# A nanobody against the helical face of a Pit accessory protein

How do you hold on to a surface where greasy side chains sit among charged ones? That is the problem posed by our target, a Pit accessory protein from a bioreactor metagenome. Its helices present leucine, isoleucine and phenylalanine beside acids, bases and amides, so a binder has to cover the nonpolar patches without stranding the polar groups.

Here is the target, possibly one domain of the full protein: MKKQRTNDYFEGFVSGMESACKAAEYLESVIEHYDPEKLDEQVEEIHKIEHEADINKHMLMQKLAKEFITPIEREDIILLLQQIDNVTDFIEDVVRKMFMYNARSMRFEALEFAAIIKQCCYESRDALKELPGFQKSSERLAQAIIKVNDFEEQGDRLYCAAMRRLYCENSESLERITWTKLFDWMEACCDACEDVMESVELVVMKNS

And here is our starting nanobody: EVQLVESGGGLVQAGGSLRLSCVASGIDFGRLLMAWYRQPPGNERDWVATIILDKTYYADSVKGRFTVSRDNAKNTLYLQMNSLEPEDTATYYCWDNANAIWGQGTLVTVSS

Predicted structure:
């Protein structure tokens, strides 16, 4: 009854994060099988994932505008929906920036980043699945959040190491600029997952 | 604190095999990004292979010949090197990304 109808928003958070997982898997595939000549097609393919997620977010926003009773504050629902959508947007932007900057070659650190981004997304999805039952399973939710933060920290470490290697090797200036931008954005994908977890923690604090 | 100790290097003839080990102490590294690098004589340190969880990645020069793996119960990272070639001659280093720590290295020499 009331519980079942209000679960649409929690299901929406998980569905949105599932789209981020799909985008991260696609990004990993683009990097593993890197072909600059396919980038324009690949930008279109990942955009379909982002577009579907955006439609679902807008449908939930329209529903939210009409409902008097919500399971958590409206502001928190809006924030979570936006933060989750940002993850997919940032991942799409990595592929778009590879195309925009005409990245001719692939660095091995990008493979490592893609794996970390994917794990951040998977663990964020798992954490969001625990959110509706947080009062009964607060320890499981806390452990899931810790896992996201662990992978985000590894992403930050990789960022520092990858940037140091990029600037210490004797590479052309255009390659250095291109990969500086790409590494910046890949690290931002991990940060976006951490931002979702911060919003989840705020929801828990407000409703405890 | 955290230390990495490589072992298993030595002299081997072309076409031979070696298995390198890297034992980590001071931290549980099961979810950590770990990697192997190598430094040929008189050259810079080159990436060889990376493992994170169950995903592995390899430099093109070693694909199909080298395999990275780990045993989380023993905090040990492995590099199985098959079909060794003289250009594989290098000091091999274990890298722990989370702590930014290198091992001391283990020398592999492949004779023709």
């Amino acid at each position: 009854m009331k519980k079942q109808r209000t679960n649409d928003y929690f299901e929406g958070f998980v569905s949105g994060m599932e789209s981020a997982c799909k985008a991260a898997e696609y990004l990993e595939s683009v990097i593993e099988h890197y072909d600059p000549e396919k980038l324009d097609e690949q930008v279109e393919e990942i955009h379909k994932i982002e577009h579907e997620a955006d439609i679902n977010k807008h449908m939930l926003m329209q529903k939210l505008a009409k409902e008097f009773i919500t399971p958590i504050e409206r502001e928190d629902i809006i924030l979570l929906l936006q933060q989750i959508d940002n993850v997919t947007d940032f991942i799409e932007d990595v592929v778009r920036k590879m195309f925009m900057y005409n990245a001719r070659s692939m660095r091995f650190e990008a493979l490592e980043f893609a794996a970390i981004i994917k794990q951040c997304c998977y663990e964020s999805r798992d954490a969001l699945k625990e959110l509706p039952g947080f009062q009964k399973s607060s320890e499981r939710l806390a452990q899931a959040i810790i896992k996201v933060n662990d992978f985000e920290e590894q992403g930050d470490r990789l960022y520092c190491a990858a940037m140091r290697r990029l600037y210490c090797e004797n590479s052309e200036s255009l390659e250095r600029i291109t990969w500086t931008k790409l590494f910046d954005w890949m690290e931002a994908c991990c940060d976006a997952c951490e931002d979702v977890m911060e919003s989840v923690e705020l929801v828990v604090m407000k409703n405890s | 604190e955290v230390q990495l100790v490589e072992s298993g290097g030595g002299l081997v003839q072309a076409g031979g095999s070696l298995r390198l080990s890297c034992v980590a102490s001071g931290i549980d590294f099961g979810r950590l990004l770990m990697a192997w690098y190598r430094q040929p004589p008189g050259n810079e340190r080159d990436w060889v292979a990376t493992i994170i969880l169950d995903k592995t990645y390899y430099a093109d020069s070693v694909k199909g010949r080298f395999t990275v793996s780990r045993d989380n119960a023993k905090n040990t990272l492995y590099l199985q090197m098959n079909s060794l070639e003289p250009e594989d001659t290098a000091t091999y280093y274990c890298w722990d990304n989370a702590n930014a720590i290198w091992g001391q290295g283990t020398l592999v020499t492949v004779s023709s």

Numbering runs sequentially along each chain, without an antibody scheme. Nothing here has been tested at the bench: the structures and all effects on binding come from a model.

At the outset, the binder's framework residues Y37 and W47 rest on target F108, and Y37 hydrogen-bonds to target R165. CDR2 stretches from the target's E28 and E32 across to Q119, while CDR1 and CDR3 meet around its Q154. A script picks the substitutions, and each trial is built on and compared with the best design so far, the incumbent.

## The loops around target Q154

Trial 1 makes L32I/I52Y/N97F, and the result is a large predicted loss. The model can no longer place the nanobody with confidence. In the incumbent, binder L32 only grazes target Q154, I52 packs against target I116, and N97 hydrogen-bonds to the backbone of Q154 while lying on target R157 and L158. Phenylalanine cannot make that bond and tyrosine may crowd I116, but we cannot apportion the damage.

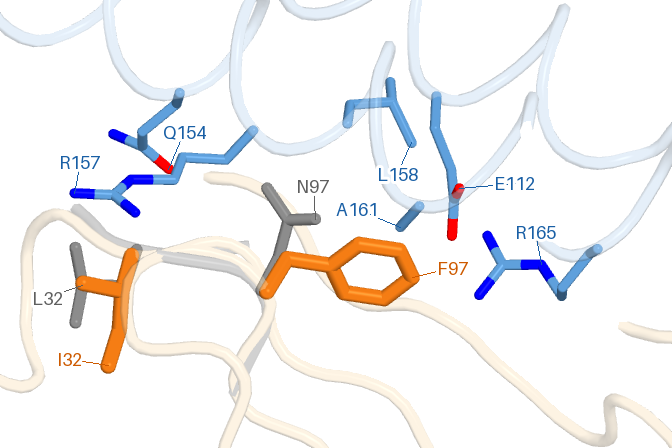
N97F and L32I are laid onto the incumbent's pose near target Q154, R157 and L158, with old side chains gray, new ones orange and target residues blue. Here and below, any dashes link polar atoms that lie close in one sampled model; some don't hold up in repeat predictions, and the text doesn't count them.

Trial 2, L33P/A98L, also brings a large predicted loss, with no dependable pose. Both binder positions use their main chain: L33 hydrogen-bonds to target Q154, and A98 to target R157. L33 also packs on target E112. Proline has no backbone NH and restricts loop shape, which makes it a plausible culprit, though the pair cannot be separated here.

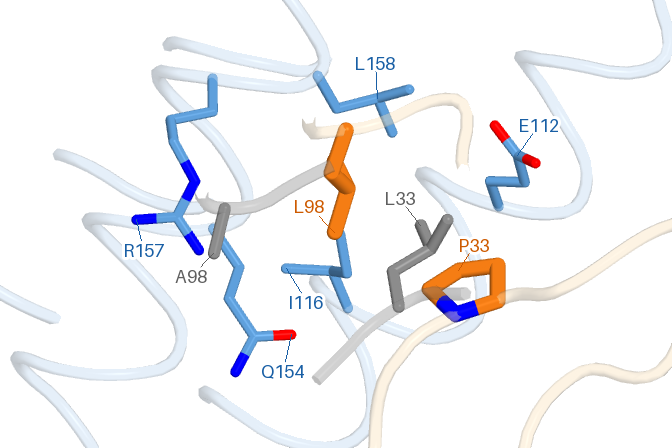
L33P and A98L are shown with target E112, I116, Q154 and R157.

Trial 3 is N97D alone: a large predicted loss, and again an uncertain placement. Aspartate is nearly the same shape as asparagine, so look at the chemistry. It trades the amide's hydrogen-bond donor for a negative charge. If N97 donates to the backbone carbonyl of target Q154, aspartate would face that oxygen with oxygens of its own, a cost that nearby target R157 apparently cannot offset.

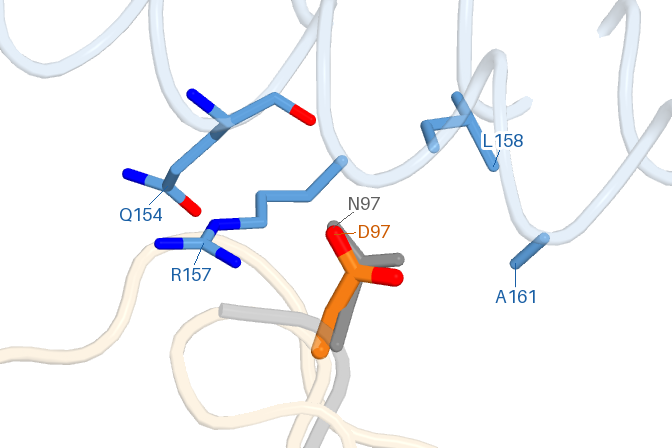
N97D is laid onto the incumbent's pose beside target Q154, R157 and L158.

With L32T/N97G, trial 4 suffers a large predicted loss. No reliable complex emerges. Glycine removes the side chain that bonds to target Q154 and covers L158, and it may loosen CDR3. Threonine's share, at a position that hardly meets the target, is unknown.

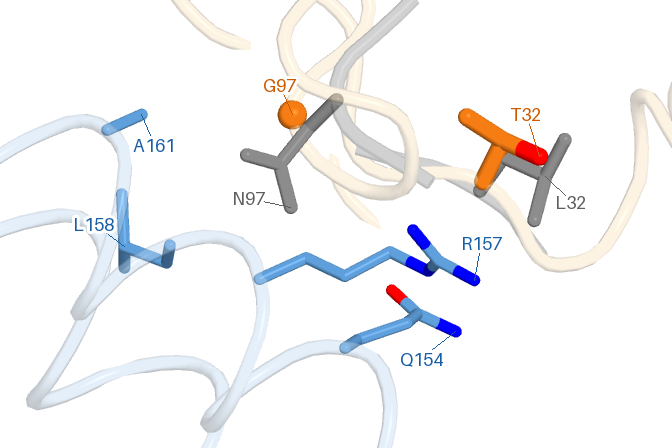
N97G and L32T appear with target Q154, R157 and L158.

Trial 5 puts rings at the same two positions, L32F/N97Y, for another large predicted loss. The binding mode is unresolved. Tyrosine can donate a hydrogen bond, but from much farther out than asparagine, so it probably cannot reach the same target backbone. The phenylalanine may contribute too.

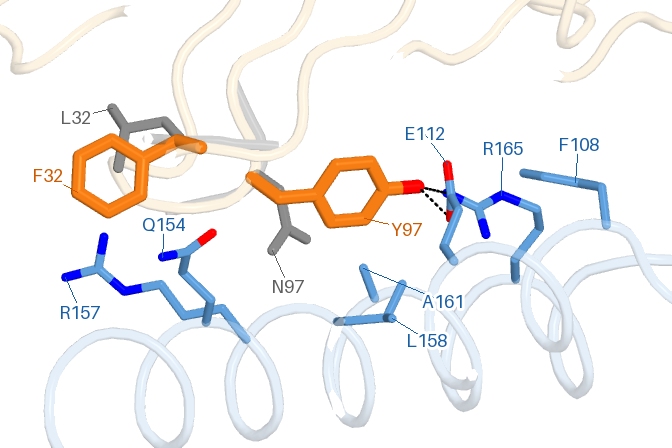
N97Y and L32F are drawn among target E112, Q154, R157 and L158.

For trial 6, L33F/Y57N/W95M, the predicted loss is again large. The model settles on no convincing arrangement. All three loops change at once: binder L33 sits on target E112, W95 brushes target A161, and Y57 hydrogen-bonds to target E28 while covering L111 and A115. Any of these substitutions, or their combination, could be responsible.

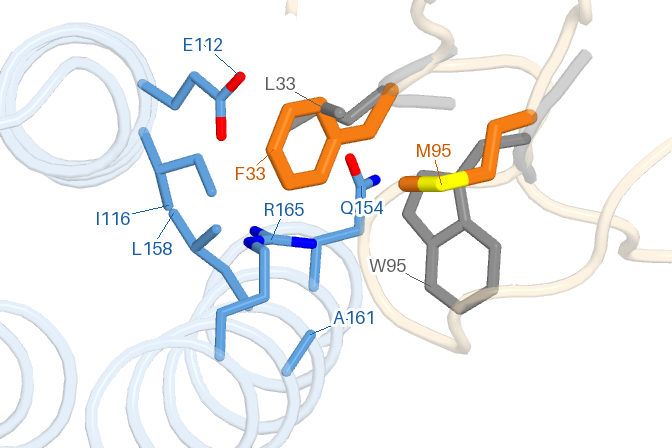
L33F and W95M are shown with target E112, I116, Q154 and A161.

Trial 7 tries L32A by itself and gives a predicted gain. Alanine skims target Q154 just as leucine does, so the contacts at this position do not explain the result. Perhaps the smaller side chain lets CDR1 settle differently. In this model, binder L33 also reaches target I116, and N97 also bonds to the backbone of target L158. L32A is carried forward in our new incumbent.

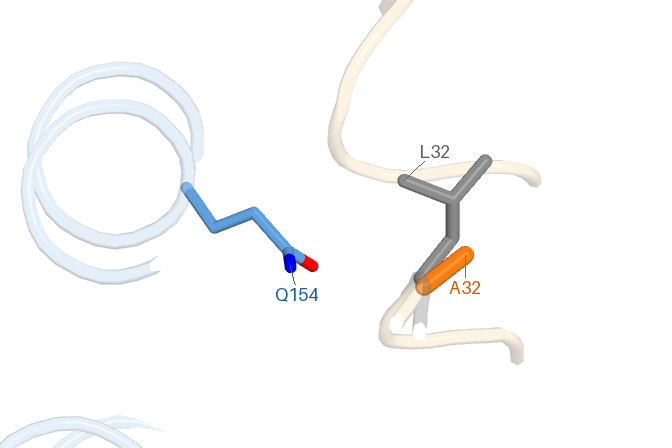
L32A is shown next to target Q154.

Move one residue along for trial 8, L33R, and we get a large predicted loss. You might expect arginine to pair with target E112, yet the model finds no trustworthy pose. Leucine packs against both E112 and I116 while its backbone bonds to Q154. I infer that this spot suits a compact nonpolar side chain, even with an acid close by.

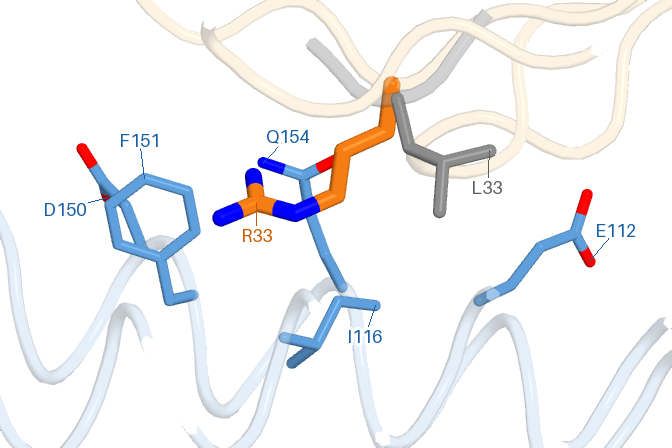
L33R is laid onto the incumbent's pose near target E112, I116 and Q154.

Trial 9, N97A, yields a predicted loss, though a more moderate one. Alanine still touches target L158, but gives up the hydrogen bonds to the backbone of Q154 and L158 and the packing on R157. Binder W95 now packs on target L158 and A161, evidently without making up the difference. Alongside N97D, this suggests that removing the amide is costly and that putting a charge in its place is costlier.

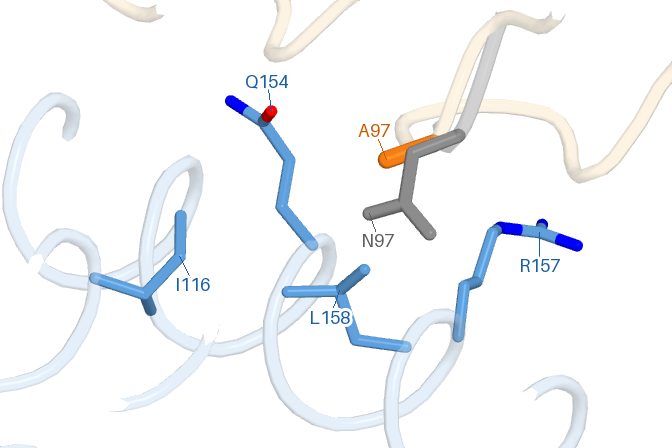
N97A appears with target Q154, R157 and L158.

Trial 10 rewrites a stretch of CDR1 with R31E/A32G/L33A, and the predicted loss is large. The docking becomes uncertain. Binder R31 normally forms a salt bridge with target D150 and lies on F151, so glutamate would turn attraction into repulsion. Alanine at 33 would cover less of target E112 and I116, and glycine may slacken the loop. None of these explanations is isolated.

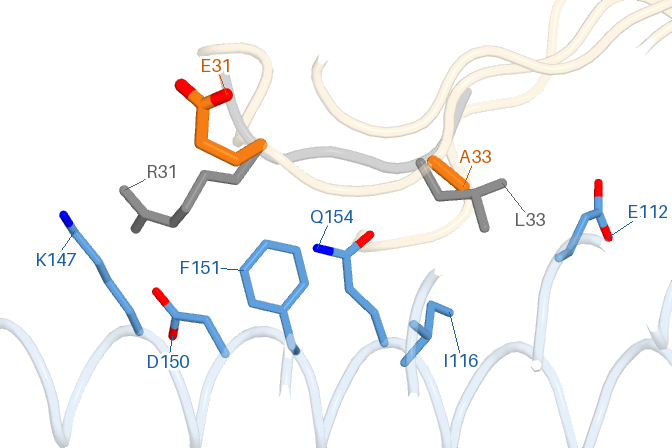
R31E and L33A are laid onto the incumbent's pose near target E112, I116, D150 and F151.

## The flanks at target E28 and D150

In trial 11, G30N/K55S/Y57R produces a large predicted loss. We have no credible pose to inspect, so consider the incumbent. Binder G30 has no steady target contact. K55 forms salt bridges with target E28 and E32, despite the like charge of nearby target K118, and serine would give those up. Arginine at 57 might reach the same acids, but would bring a charge to the nonpolar target L111 and A115.

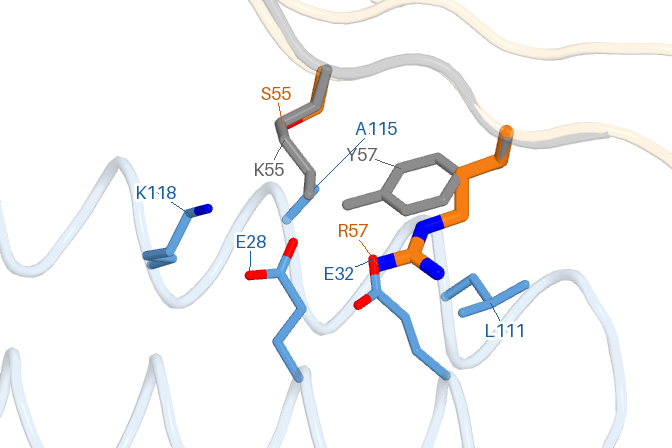
Y57R and K55S are laid onto the incumbent's pose beside target E28, E32, L111 and A115.

Trial 12, D28N/Y57F, leaves predicted binding essentially unchanged. Phenylalanine keeps the packing on target L111 and A115 but loses the hydrogen bond to E28 and the contact with E32. Meanwhile, asparagine at binder position 28 removes a negative charge near target D150. Either both effects are small or they cancel, and the incumbent stays.

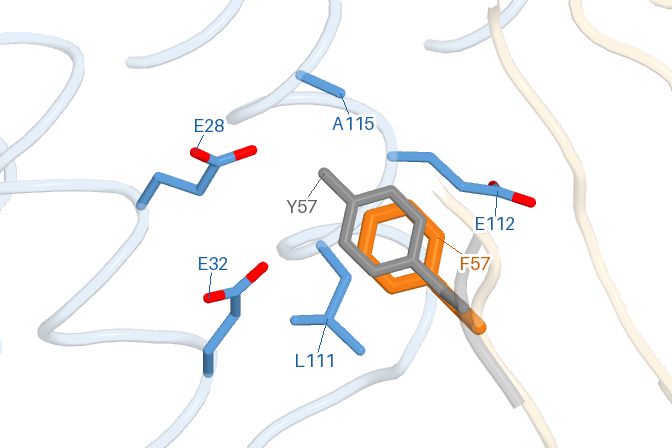
Y57F is shown with target E28, E32, L111 and A115.

Trial 13 combines R31M/L53Y/A98K and comes out about level in the prediction. Methionine keeps the contact with target F151 but loses the salt bridge to D150 and the backbone bond to Q154. Tyrosine at 53 stays on target Q119 and leaves F151. Now notice the lysine at 98: it keeps the backbone bond to target R157 and forms its own salt bridge with D150. One loop may be compensating for another. These substitutions are not kept.

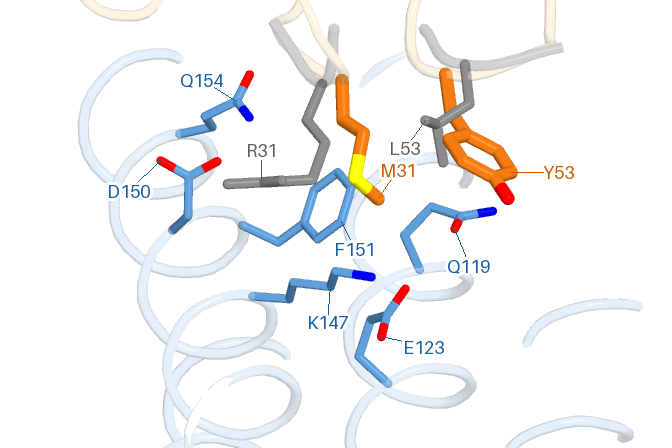
R31M and L53Y are drawn with target Q119, D150, F151 and Q154.

Y57K stands alone in trial 14, and it causes a large predicted loss. The nanobody has no well-defined placement, even though target E28 and E32 offer possible partners for lysine. Binder K55 already engages those acids. A second positive charge beside it, over target L111 and A115, is probably unwelcome, which would also fit the arginine in trial 11.

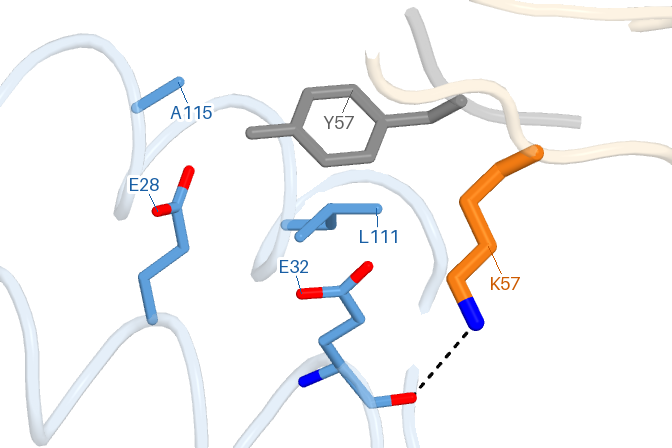
Y57K appears beside target E28, E32, L111 and A115.

## The contacts at target F151, L111 and R157

Trial 15, D28N/G30D/L53V, delivers a predicted gain. Valine packs on target Q119 and F151, just as leucine does. Binder D30 makes no steady target contact, and N28 lightly touches target D150 without the earlier repulsion. That relief is an appealing explanation, but D28N was also part of the level result in trial 12, so we cannot credit it alone. All three substitutions pass into the incumbent.

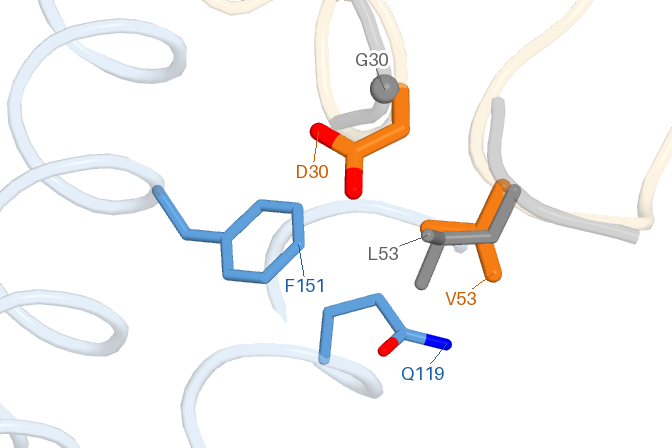
L53V and G30D are shown with target Q119 and F151.

Trial 16 makes Y57N/A98L, and this too is a predicted gain. Asparagine at 57 retains contact with target L111, while giving up A115 and the hydrogen bond to E28. Leucine at 98 keeps the backbone bond to target R157 and packs on E153, where alanine packed on Q154. Elsewhere, binder I52 picks up target F151, K55 packs against target E28, and N97 adds a hydrogen bond to target Q154, while R31 loses its backbone bond to that residue.

Both substitutions are kept, and neither can claim the gain alone. Each appeared earlier in a large predicted loss, paired with a change at binder L33. That points suspicion at position 33, although the background design has changed as well.

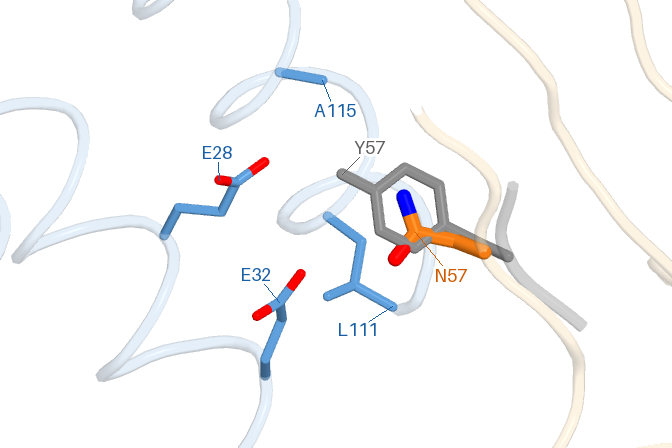
Y57N is drawn with target E28, E32, L111 and A115.

## The whole interface

The design from trial 16 is the best overall. It carries D28N/G30D/L32A/L53V/Y57N/A98L, has a confidently modelled interface, and represents a large predicted gain over the start.

Its sequence is: EVQLVESGGGLVQAGGSLRLSCVASGINFDRALMAWYRQPPGNERDWVATIIVDKTNYADSVKGRFTVSRDNAKNTLYLQMNSLEPEDTATYYCWDNLNAIWGQGTLVTVSS

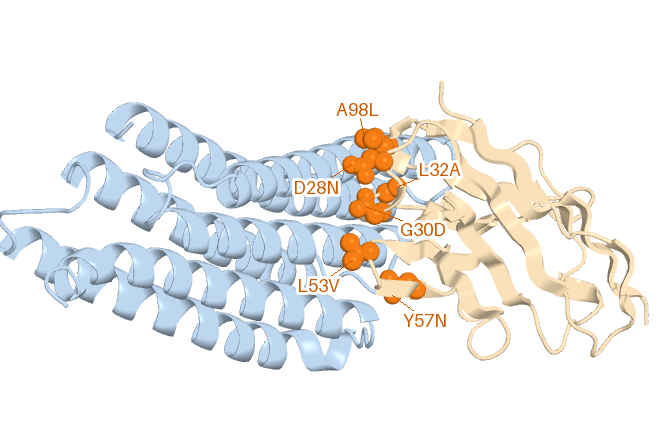
The complete final complex shows the target in pale blue, the binder in pale orange and the side chains that differ from the start as orange spheres.

So what does this target want? The predictions favor asparagine at binder position 97, bonding to the target backbone at Q154 and L158, and leucine at 33, packed on target E112 and I116. Every design that replaces either is predicted to bind less well, and single substitutions support both preferences.

Around that center, the favored design places aliphatic side chains at binder positions 52 and 53 against target I116, Q119 and F151. Its positive charges meet target acids, R31 with D150 and K55 with E28 and E32, though neither is tested alone. Binder Y37 and W47 on target F108, and T50 bonded to target E112, persist but are never varied.

The predictions also prefer alanine to leucine at binder position 32. They accommodate a neutral ring or amide at 57, and different side chains at 98 with the backbone bond to target R157 intact. What they disfavor most clearly is aspartate at 97, arginine at 33 and lysine at 57, each a new charge placed near an opposite charge on the target, where a neutral side chain appears to fit better.